Mutations in an antibody Fv modelled against a GP-PDE domain-containing protein

The surface covered by the Fv lay in the N-terminal half of the target, a GP-PDE domain-containing protein from the Terrabacteria group. It combined strands, helices and loops, with hydrophobic side chains set among polar and charged ones. All structures and binding effects described here came from calculation, not experiment.

Target sequence: MPLISDNWMLHFRWMGDGPMPDDERMKLRGIVERAHRQGQRVRFWATPDAPGRARDAVWTEVLRAGVDYINTDDLGGLRQFLLQHDPAPSAPHR

Starting Fv: VH: QVQLQESGPGLVKPSETLSLTCSISGVSISKNIWSWIRQSPGKGLEWIGYIYGKDNTNYNPSLKSRLTISVDTSKNQFSLKITSVTAADTAVYYCASFSNSGGKITVYWGQGTPVTVSS VL: EIVLTQSPATLSVSPGGRASLSCRASQSDGDDVSWYQQKPGQAPRLVIYGTSYRATDISPRFSGSRSGTDFNLTISRMQSGDFAVYFCQQREIGSVTFGQGTKLEIK

Computed backbone of the complex, before any changes:
Amino acid sequence: MPLISDNWMLHFRWMGDGPMPDDERMKLRGIVERAHRQGQRVRFWATPDAPGRARDAVWTEVLRAGVDYINTDDLGGLRQFLLQHDPAPSAPHR
Amino acid sequence: QVQLQESGPGLVKPSETLSLTCSISGVSISKNIWSWIRQSPGKGLEWIGYIYGKDNTNYNPSLKSRLTISVDTSKNQFSLKITSVTAADTAVYYCASFSNSGGKITVYWGQGTPVTVSS
Amino acid sequence: EIVLTQSPATLSVSPGGRASLSCRASQSDGDDVSWYQQKPGQAPRLVIYGTSYRATDISPRFSGSRSGTDFNLTISRMQSGDFAVYFCQQREIGSVTFGQGTKLEIK
């Protein structure tokens, strides 16, 4: 299963402070939709990974967009987040 | 301010390895995304690849089999190697910094260094 | 690979005039484009990122826009420092490409 994987900061200015800008949300959804049409999976790394509001906001948006893997050093925190936010959760990835 | 400077041989023989170094001042190499870009005669800009941290690389697929980008954190430098060069690799080579700080995008480029591949 | 095609190849504009530079992406949903300015003997300089956001210290005379896969850079009230070559860039995952450039020269 082909994986497309890249640094979040190259593609998005938003790092979880306040609402995700509409243009960036549309970009994220477009990336995932095109990848899935081509049979590819999506992962971003270098997203906020310290526990807190910014990480949760980014996790919420990537989960809702259908990003296939969430890159984190805090698997316990991700598992807890997914249990609380369960509409087709992404698999943890380390 | 962030400053970047390319260095390396300006002449490389066909089939040999092109090797360049980018020296960085004003910021730690552990921050930002560090890129190599080249500009061939006739004005084409071509992305070569980038590195983040010690080993998170992404390479131009057309060049990937011949490329290595690496970091030397003790010298605050990153490097480019292209193996098996031909005349098509003749270009001005730039290193560049990409940073995203709170949504503010900043890009700094080195001055560029010309490299000629010739017998 | 996304191909960026810029037009025209050369654009002649009088000082004080208005320039409009075009960049067409061969395909892309939701992508954005950056614009770079390059003067002779110098490295490129970032002018616009995210299709329409001006880089630090870039005059409001520069603006960027898109319609579908067509992206535009507009420079109003052209000044001597604006005459240069302009490149668009896109940054898909694993694919960073530049347009071939538009030379903006004094008429």

Residues were numbered sequentially along each chain, without antibody-specific numbering. Fv residues are marked heavy or light, and all others belong to the target. Each candidate was built from and compared with the incumbent, the best design up to that point.

Light Gly30Lys + light Tyr53Asp was predicted to be harmful, and no reliable binding arrangement emerged. Light Tyr53, in CDR-L2, had rested against Arg13, while light Gly30, in CDR-L1, had grazed Lys27. Losing the ring or placing one lysine near another could have been responsible.

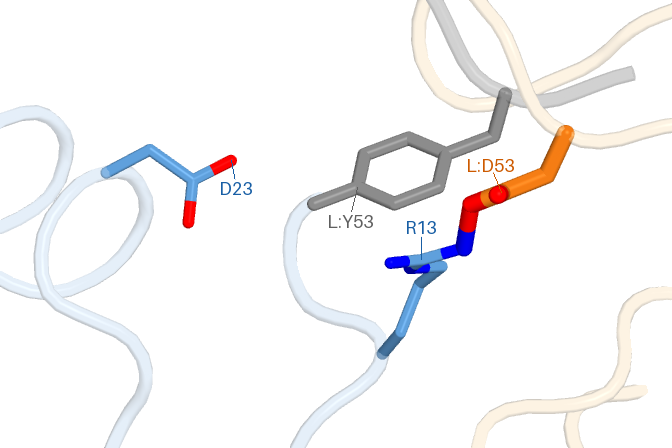
Light Tyr53Asp is shown with Arg13 and Asp23, with the old side chain gray, the new one orange and target residues blue. Dashes in these pictures mark polar contacts in a single prediction; the text follows the consensus of the predictions, so the two can differ.

Heavy Tyr52Asn + light Asp32Gly + light Tyr53Trp was predicted to be very harmful. The candidate could not be placed with confidence, so its contacts were unknown. It gave up the CDR-H2 ring that had lain against Met9 and Trp45 and the carboxylate paired with Lys27, while enlarging the ring beside Arg13.

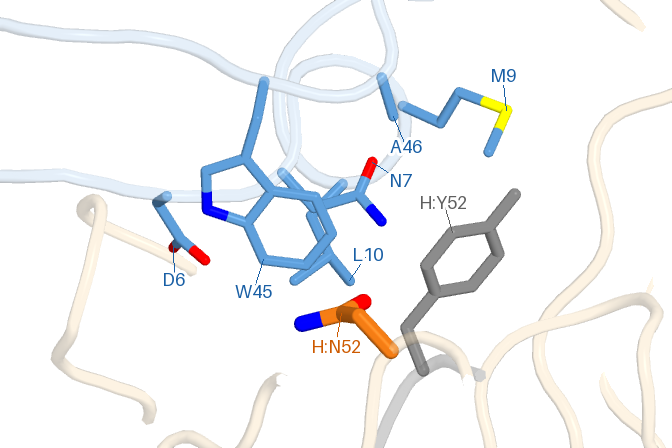
Heavy Tyr52Asn is overlaid on the incumbent's pose, near Asn7, Met9, Trp45 and Ala46.

Heavy Asn58Met, in CDR-H2, was predicted to be helpful and became the incumbent. Both side chains only brushed Ser5 and Asp6, and contacts with Asn7 and His11 were lost elsewhere, so the contacts did not explain the gain.

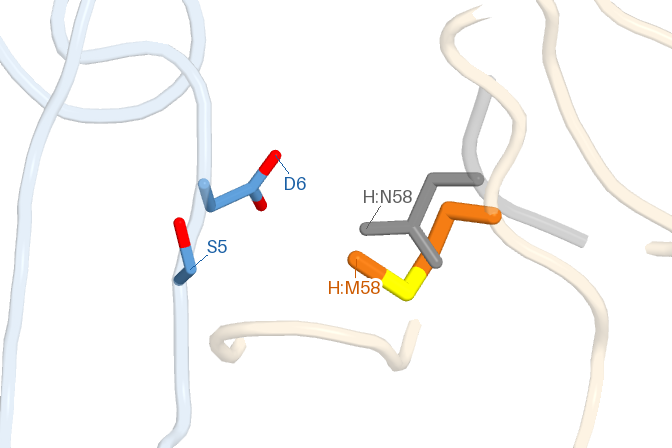
Heavy Asn58Met is shown with Ser5 and Asp6.

For heavy Tyr52Leu + heavy Phe98Trp, the predicted effect was very harmful, with no dependable model of the complex. Heavy Tyr52 had contacted Trp45, and heavy Phe98, in CDR-H3, had contacted Leu10. Leucine may have been a poor substitute for a flat ring, or tryptophan too bulky.

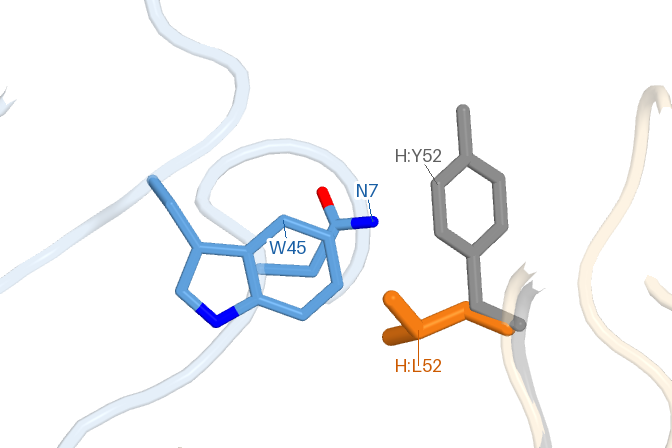
Heavy Tyr52Leu is overlaid on the incumbent's pose, near Asn7 and Trp45.

Heavy Gly102Gln + light Asp32Asn was predicted to be harmless but no improvement, and was not kept. Heavy Gln102, like the glycine, only skimmed Arg13. Light Asp32 had formed salt bridges with Arg13 and Lys27, whereas the neutral asparagine merely brushed Asp23 and Lys27. These bridges may have been worth little, or new heavy-chain packing on Asp6, Asn7 and Trp45 may have compensated.

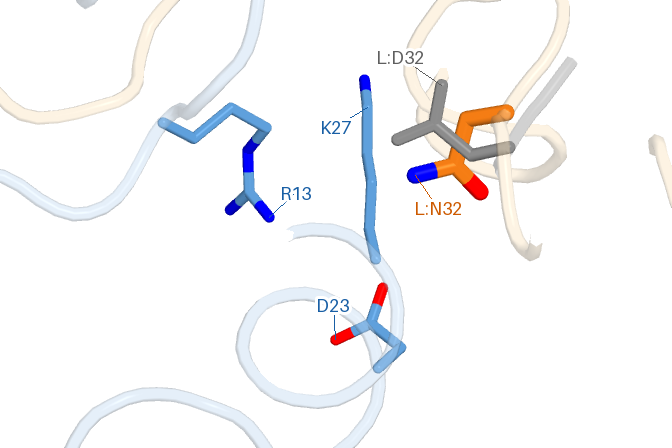
Light Asp32Asn is shown with Arg13, Asp23 and Lys27.

Heavy Tyr50Asn + heavy Phe98Val was predicted to be severely harmful and left the binding position uncertain. Both original rings had pressed against Leu10, and heavy Tyr50, in CDR-H2, had also hydrogen-bonded to Asp6. Shrinking both probably left the leucine poorly covered.

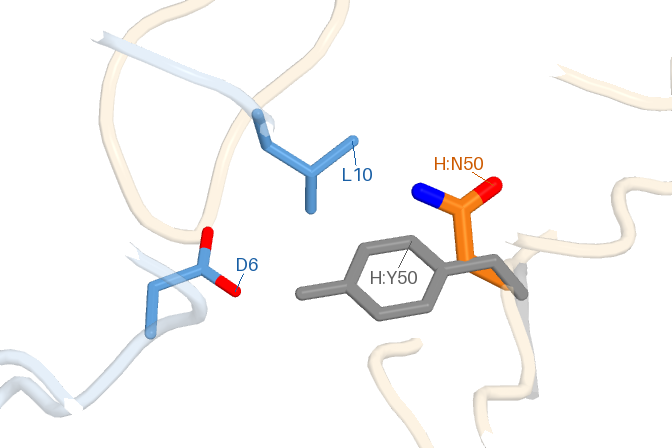
Heavy Tyr50Asn is overlaid on the incumbent's pose, near Asp6 and Leu10.

Heavy Asn56Lys + light Ile93Leu was predicted to be helpful and was carried forward. Heavy Lys56 lay against Trp45, as the asparagine had. In CDR-L3, light Leu93 kept the isoleucine's contacts with Ile4, Asp6, Ile31 and Phe44 and added His11. The backbone of light Gly94 gained a hydrogen bond to Asp6, and heavy Tyr50 and heavy Tyr52 reached Trp45 and Met9 respectively, although light Arg91 lost a bond to the Leu10 backbone. Leucine's branching may have suited this largely hydrophobic pocket, but neither mutation was tested alone.

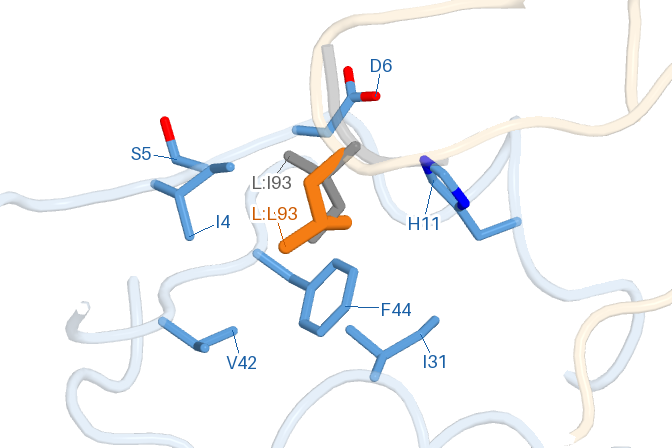
Light Ile93Leu is shown with Ile4, Asp6, His11, Ile31 and Phe44.

On its own, light Leu93Phe was predicted to be harmful. The ring kept all the leucine's partners and added Ser5 and Val42, but the bond from light Gly94 to Asp6 disappeared. The extra bulk may have displaced the neighbouring backbone, costing more than the added packing returned.

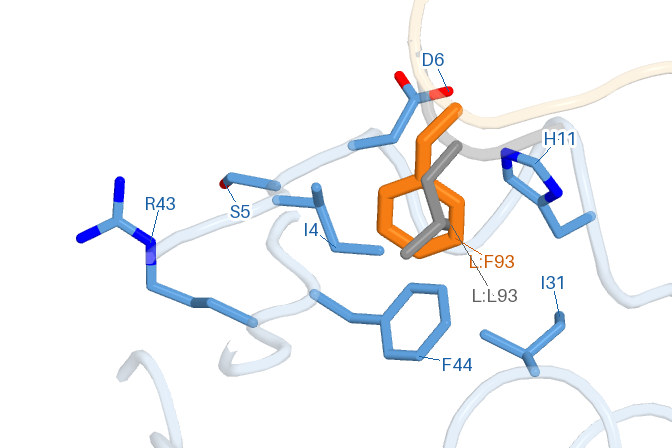
Light Leu93Phe is shown with Ile4, Ser5, Asp6, His11, Ile31 and Phe44.

Heavy Tyr52His + light Asp32Gln was predicted to be harmless, leaving the incumbent in place. Histidine kept a ring against Trp45 and exchanged the Met9 contact for a hydrogen bond to Asn7. Glutamine gave up both salt bridges but stayed against Lys27 and bonded to Asp23, while light Tyr53 gained a bond to Arg13. The new hydrogen bonds plausibly balanced the losses.

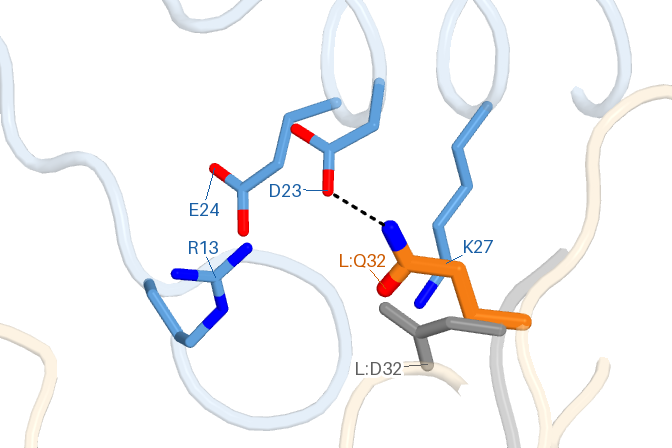
Light Asp32Gln is shown with Arg13, Asp23, Glu24 and Lys27.

The combination heavy Tyr50Glu + heavy Met58Leu + light Asp29Asn was predicted to be very harmful. Heavy Tyr50 had bonded to Asp6 and packed against Leu10 and Trp45. Glutamate bonded to Asn7 instead and brought its negative charge close to Asp6. Heavy Leu58 gained packing on Asp6 and Trp45, and light Asn29 on Arg34, but repulsion and the missing ring probably outweighed these gains.

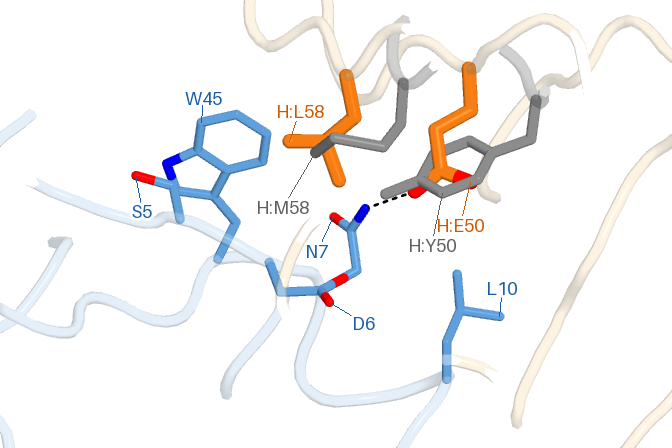
Heavy Tyr50Glu and heavy Met58Leu are shown with Ser5, Asp6, Asn7, Leu10 and Trp45.

Light Gly94Leu alone was predicted to be strongly harmful. The leucine reached Ile4, but the backbone bond to Asp6 was lost, as were the salt bridge from light Asp31 to Arg34 and the contact of heavy Phe98 with Met9. Glycine may have allowed a close approach or backbone shape that leucine could not match.

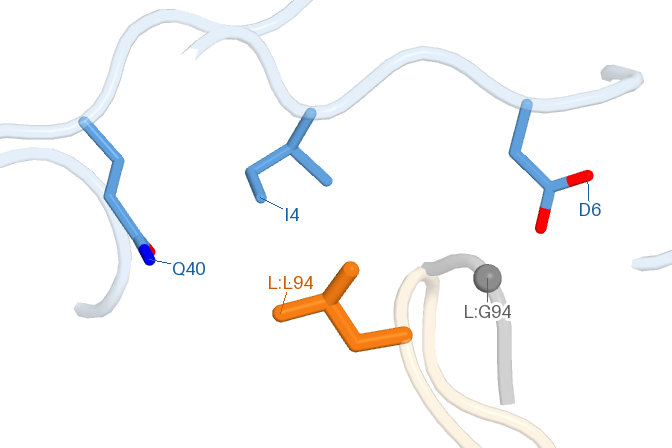
Light Gly94Leu is shown with Ile4, Asp6 and Gln40.

Heavy Ile33His + light Asp31Glu was predicted to be harmless, without enough benefit to be retained. In CDR-H1, the histidine preserved packing on Asn7 and Leu10 and added a hydrogen bond to Asn7. The longer glutamate kept the Arg34 salt bridge and also lay along that side chain. Lost aromatic contacts with Met9 and Trp45 may have offset these additions.

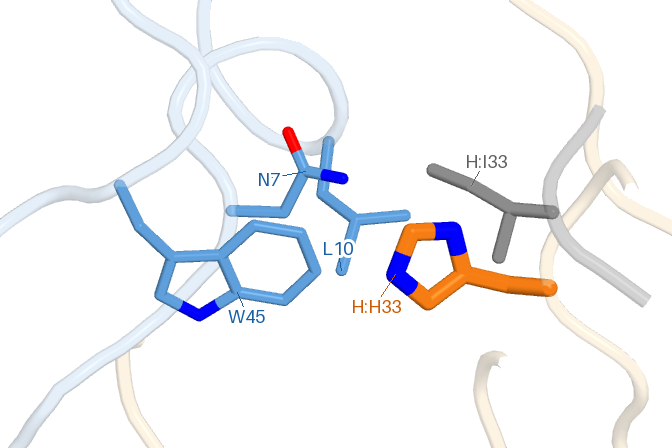
Heavy Ile33His is shown with Asn7, Leu10 and Trp45.

The single mutation light Leu93Gly was predicted to be very harmful. Packing against Ile4, Asp6, His11, Ile31 and Phe44 dwindled to a faint contact with Asp6. The Fv shifted, gaining some heavy-chain packing but losing the bonds from heavy Tyr50 to Asp6 and heavy Asn100 to the Met9 backbone. This suggested that filling the pocket anchored the wider interface.

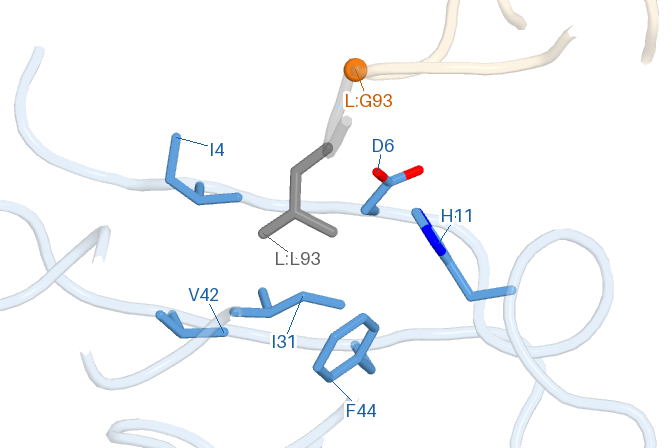
Light Leu93Gly is shown with Ile4, Asp6, His11, Ile31, Val42 and Phe44.

Heavy Asn100Ser + light Asp31Ala + light Arg91Tyr was predicted to be highly harmful. Heavy Asn100, in CDR-H3, had hydrogen-bonded to the backbone of Met9 and Phe12, which the shorter serine scarcely reached. Alanine removed a salt bridge to Arg34. Light Tyr91 kept the arginine's packing on Leu10 and His11 and bonded to Asp6, while light Gly94 lost its own bond there. Any of these losses could have contributed.

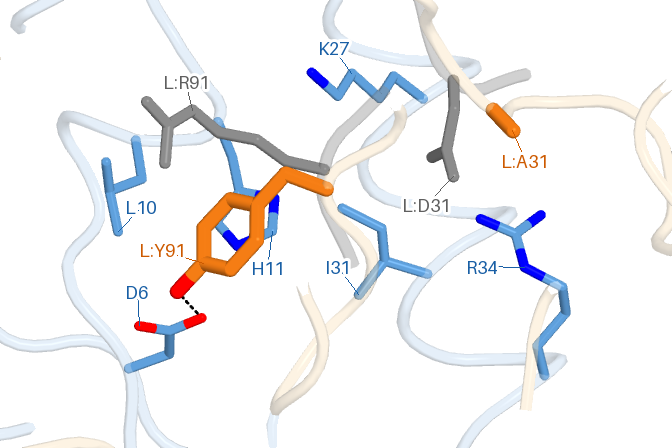
Light Arg91Tyr and light Asp31Ala are shown with Asp6, Leu10, His11, Lys27 and Arg34.

Heavy Met58Asn + light Gly30Tyr + light Val96Thr was predicted to be helpful and became the incumbent. Where methionine had made only glancing contact, the restored asparagine hydrogen-bonded to Asp6 and the Ser5 backbone. Light Tyr30 packed against Lys27, which glycine had only grazed, and light position 96 had no steady target contact before or after. Heavy Tyr50 gained a bond to the Asn7 backbone, and heavy Tyr52 traded Trp45 for Ala46. Asparagine had lacked these bonds in the starting Fv, so its value probably depended on the surrounding residues.

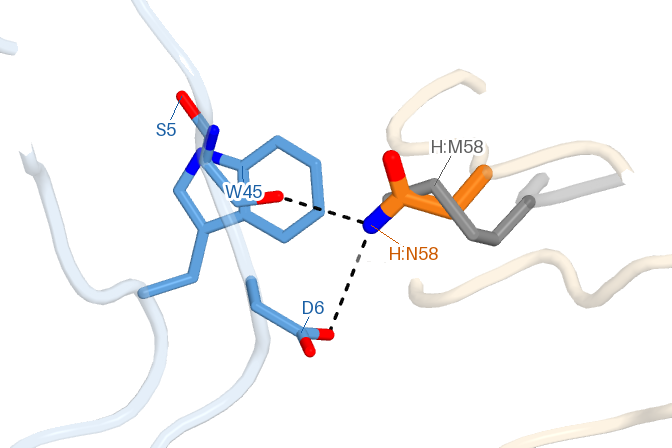
Heavy Met58Asn is shown with Ser5, Asp6 and Trp45.

Light Tyr49Gln, a framework mutation, was predicted to be harmless but was not adopted. Packing against Arg13 faded to a marginal contact, and light Asp32 lost its salt bridge to the same residue. Neither interaction appeared to contribute much.

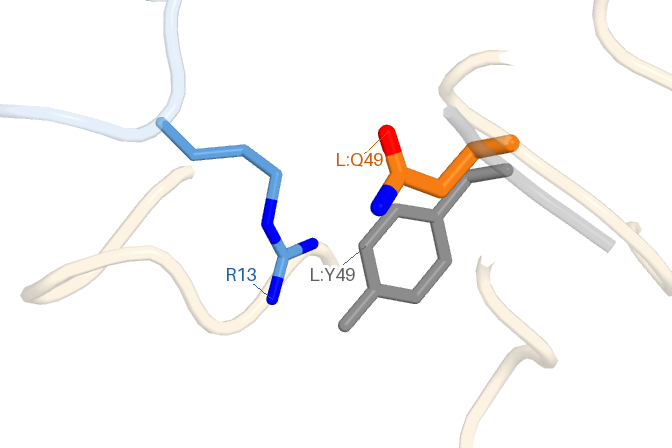
Light Tyr49Gln is shown with Arg13.

Heavy Tyr52Leu + light Gly50Ala + light Gly94Phe was predicted to be very harmful. Heavy Leu52 contacted Trp45 in place of Met9 and Ala46, and light Ala50 made firmer contact with Arg13 than glycine had. Light Phe94 reached Ile4 but forfeited the backbone bond to Asp6, as leucine had, making it a likely contributor. Heavy-chain bonds to the Ser5 and Asn7 backbone also disappeared.

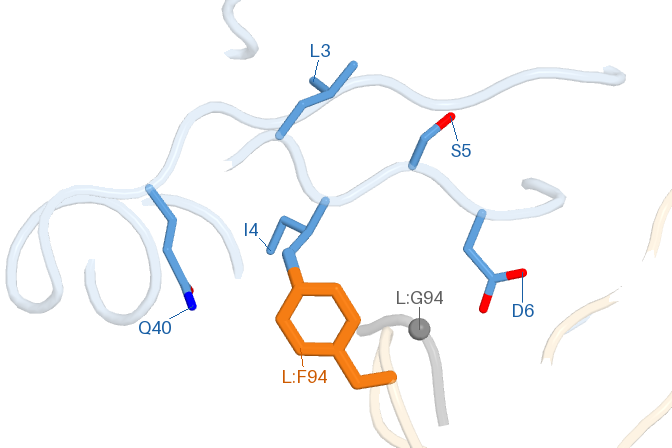
Light Gly94Phe is shown with Ile4, Ser5, Asp6 and Gln40.

The best design differed from the start by heavy Asn56Lys + light Gly30Tyr + light Ile93Leu + light Val96Thr, heavy position 58 having returned to asparagine. It was predicted to be far better than the starting Fv, and its interface was modelled with confidence.

Final Fv: VH: QVQLQESGPGLVKPSETLSLTCSISGVSISKNIWSWIRQSPGKGLEWIGYIYGKDKTNYNPSLKSRLTISVDTSKNQFSLKITSVTAADTAVYYCASFSNSGGKITVYWGQGTPVTVSS VL: EIVLTQSPATLSVSPGGRASLSCRASQSDYDDVSWYQQKPGQAPRLVIYGTSYRATDISPRFSGSRSGTDFNLTISRMQSGDFAVYFCQQRELGSTTFGQGTKLEIK

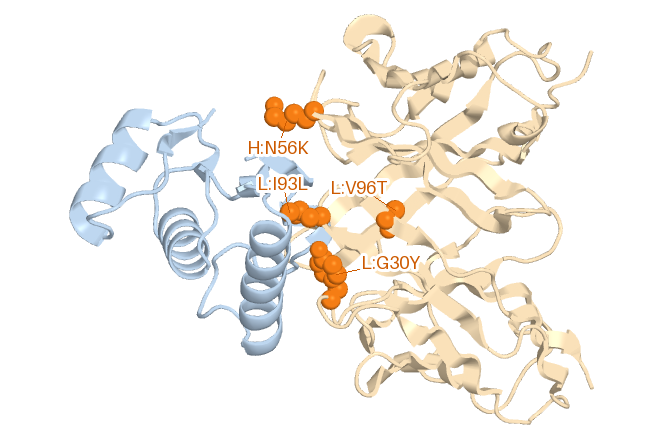
The final complex is shown with the target pale blue, the Fv pale orange and side chains differing from the start as orange spheres.

Overall, the predictions favored a medium-sized aliphatic side chain at light position 93, filling the pocket around Ile4, Ile31 and Phe44, followed by light Gly94 with its backbone bonded to Asp6. They also favored heavy Tyr50 and heavy Phe98 against Leu10, a ring at heavy position 52, and heavy Asn100 bonded to the Met9 and Phe12 backbone, although these were changed only in combinations. The best design also placed heavy Lys56 against Trp45, heavy Asn58 beside Asp6 and light Tyr30 against Lys27. Contacts with the basic residues seemed more adaptable, since neutral amides were tolerated at light positions 32 and 49. The predictions argued against emptying or overfilling the pocket, adding bulk at light position 94, removing the rings around Leu10, or bringing a negative charge close to Asp6.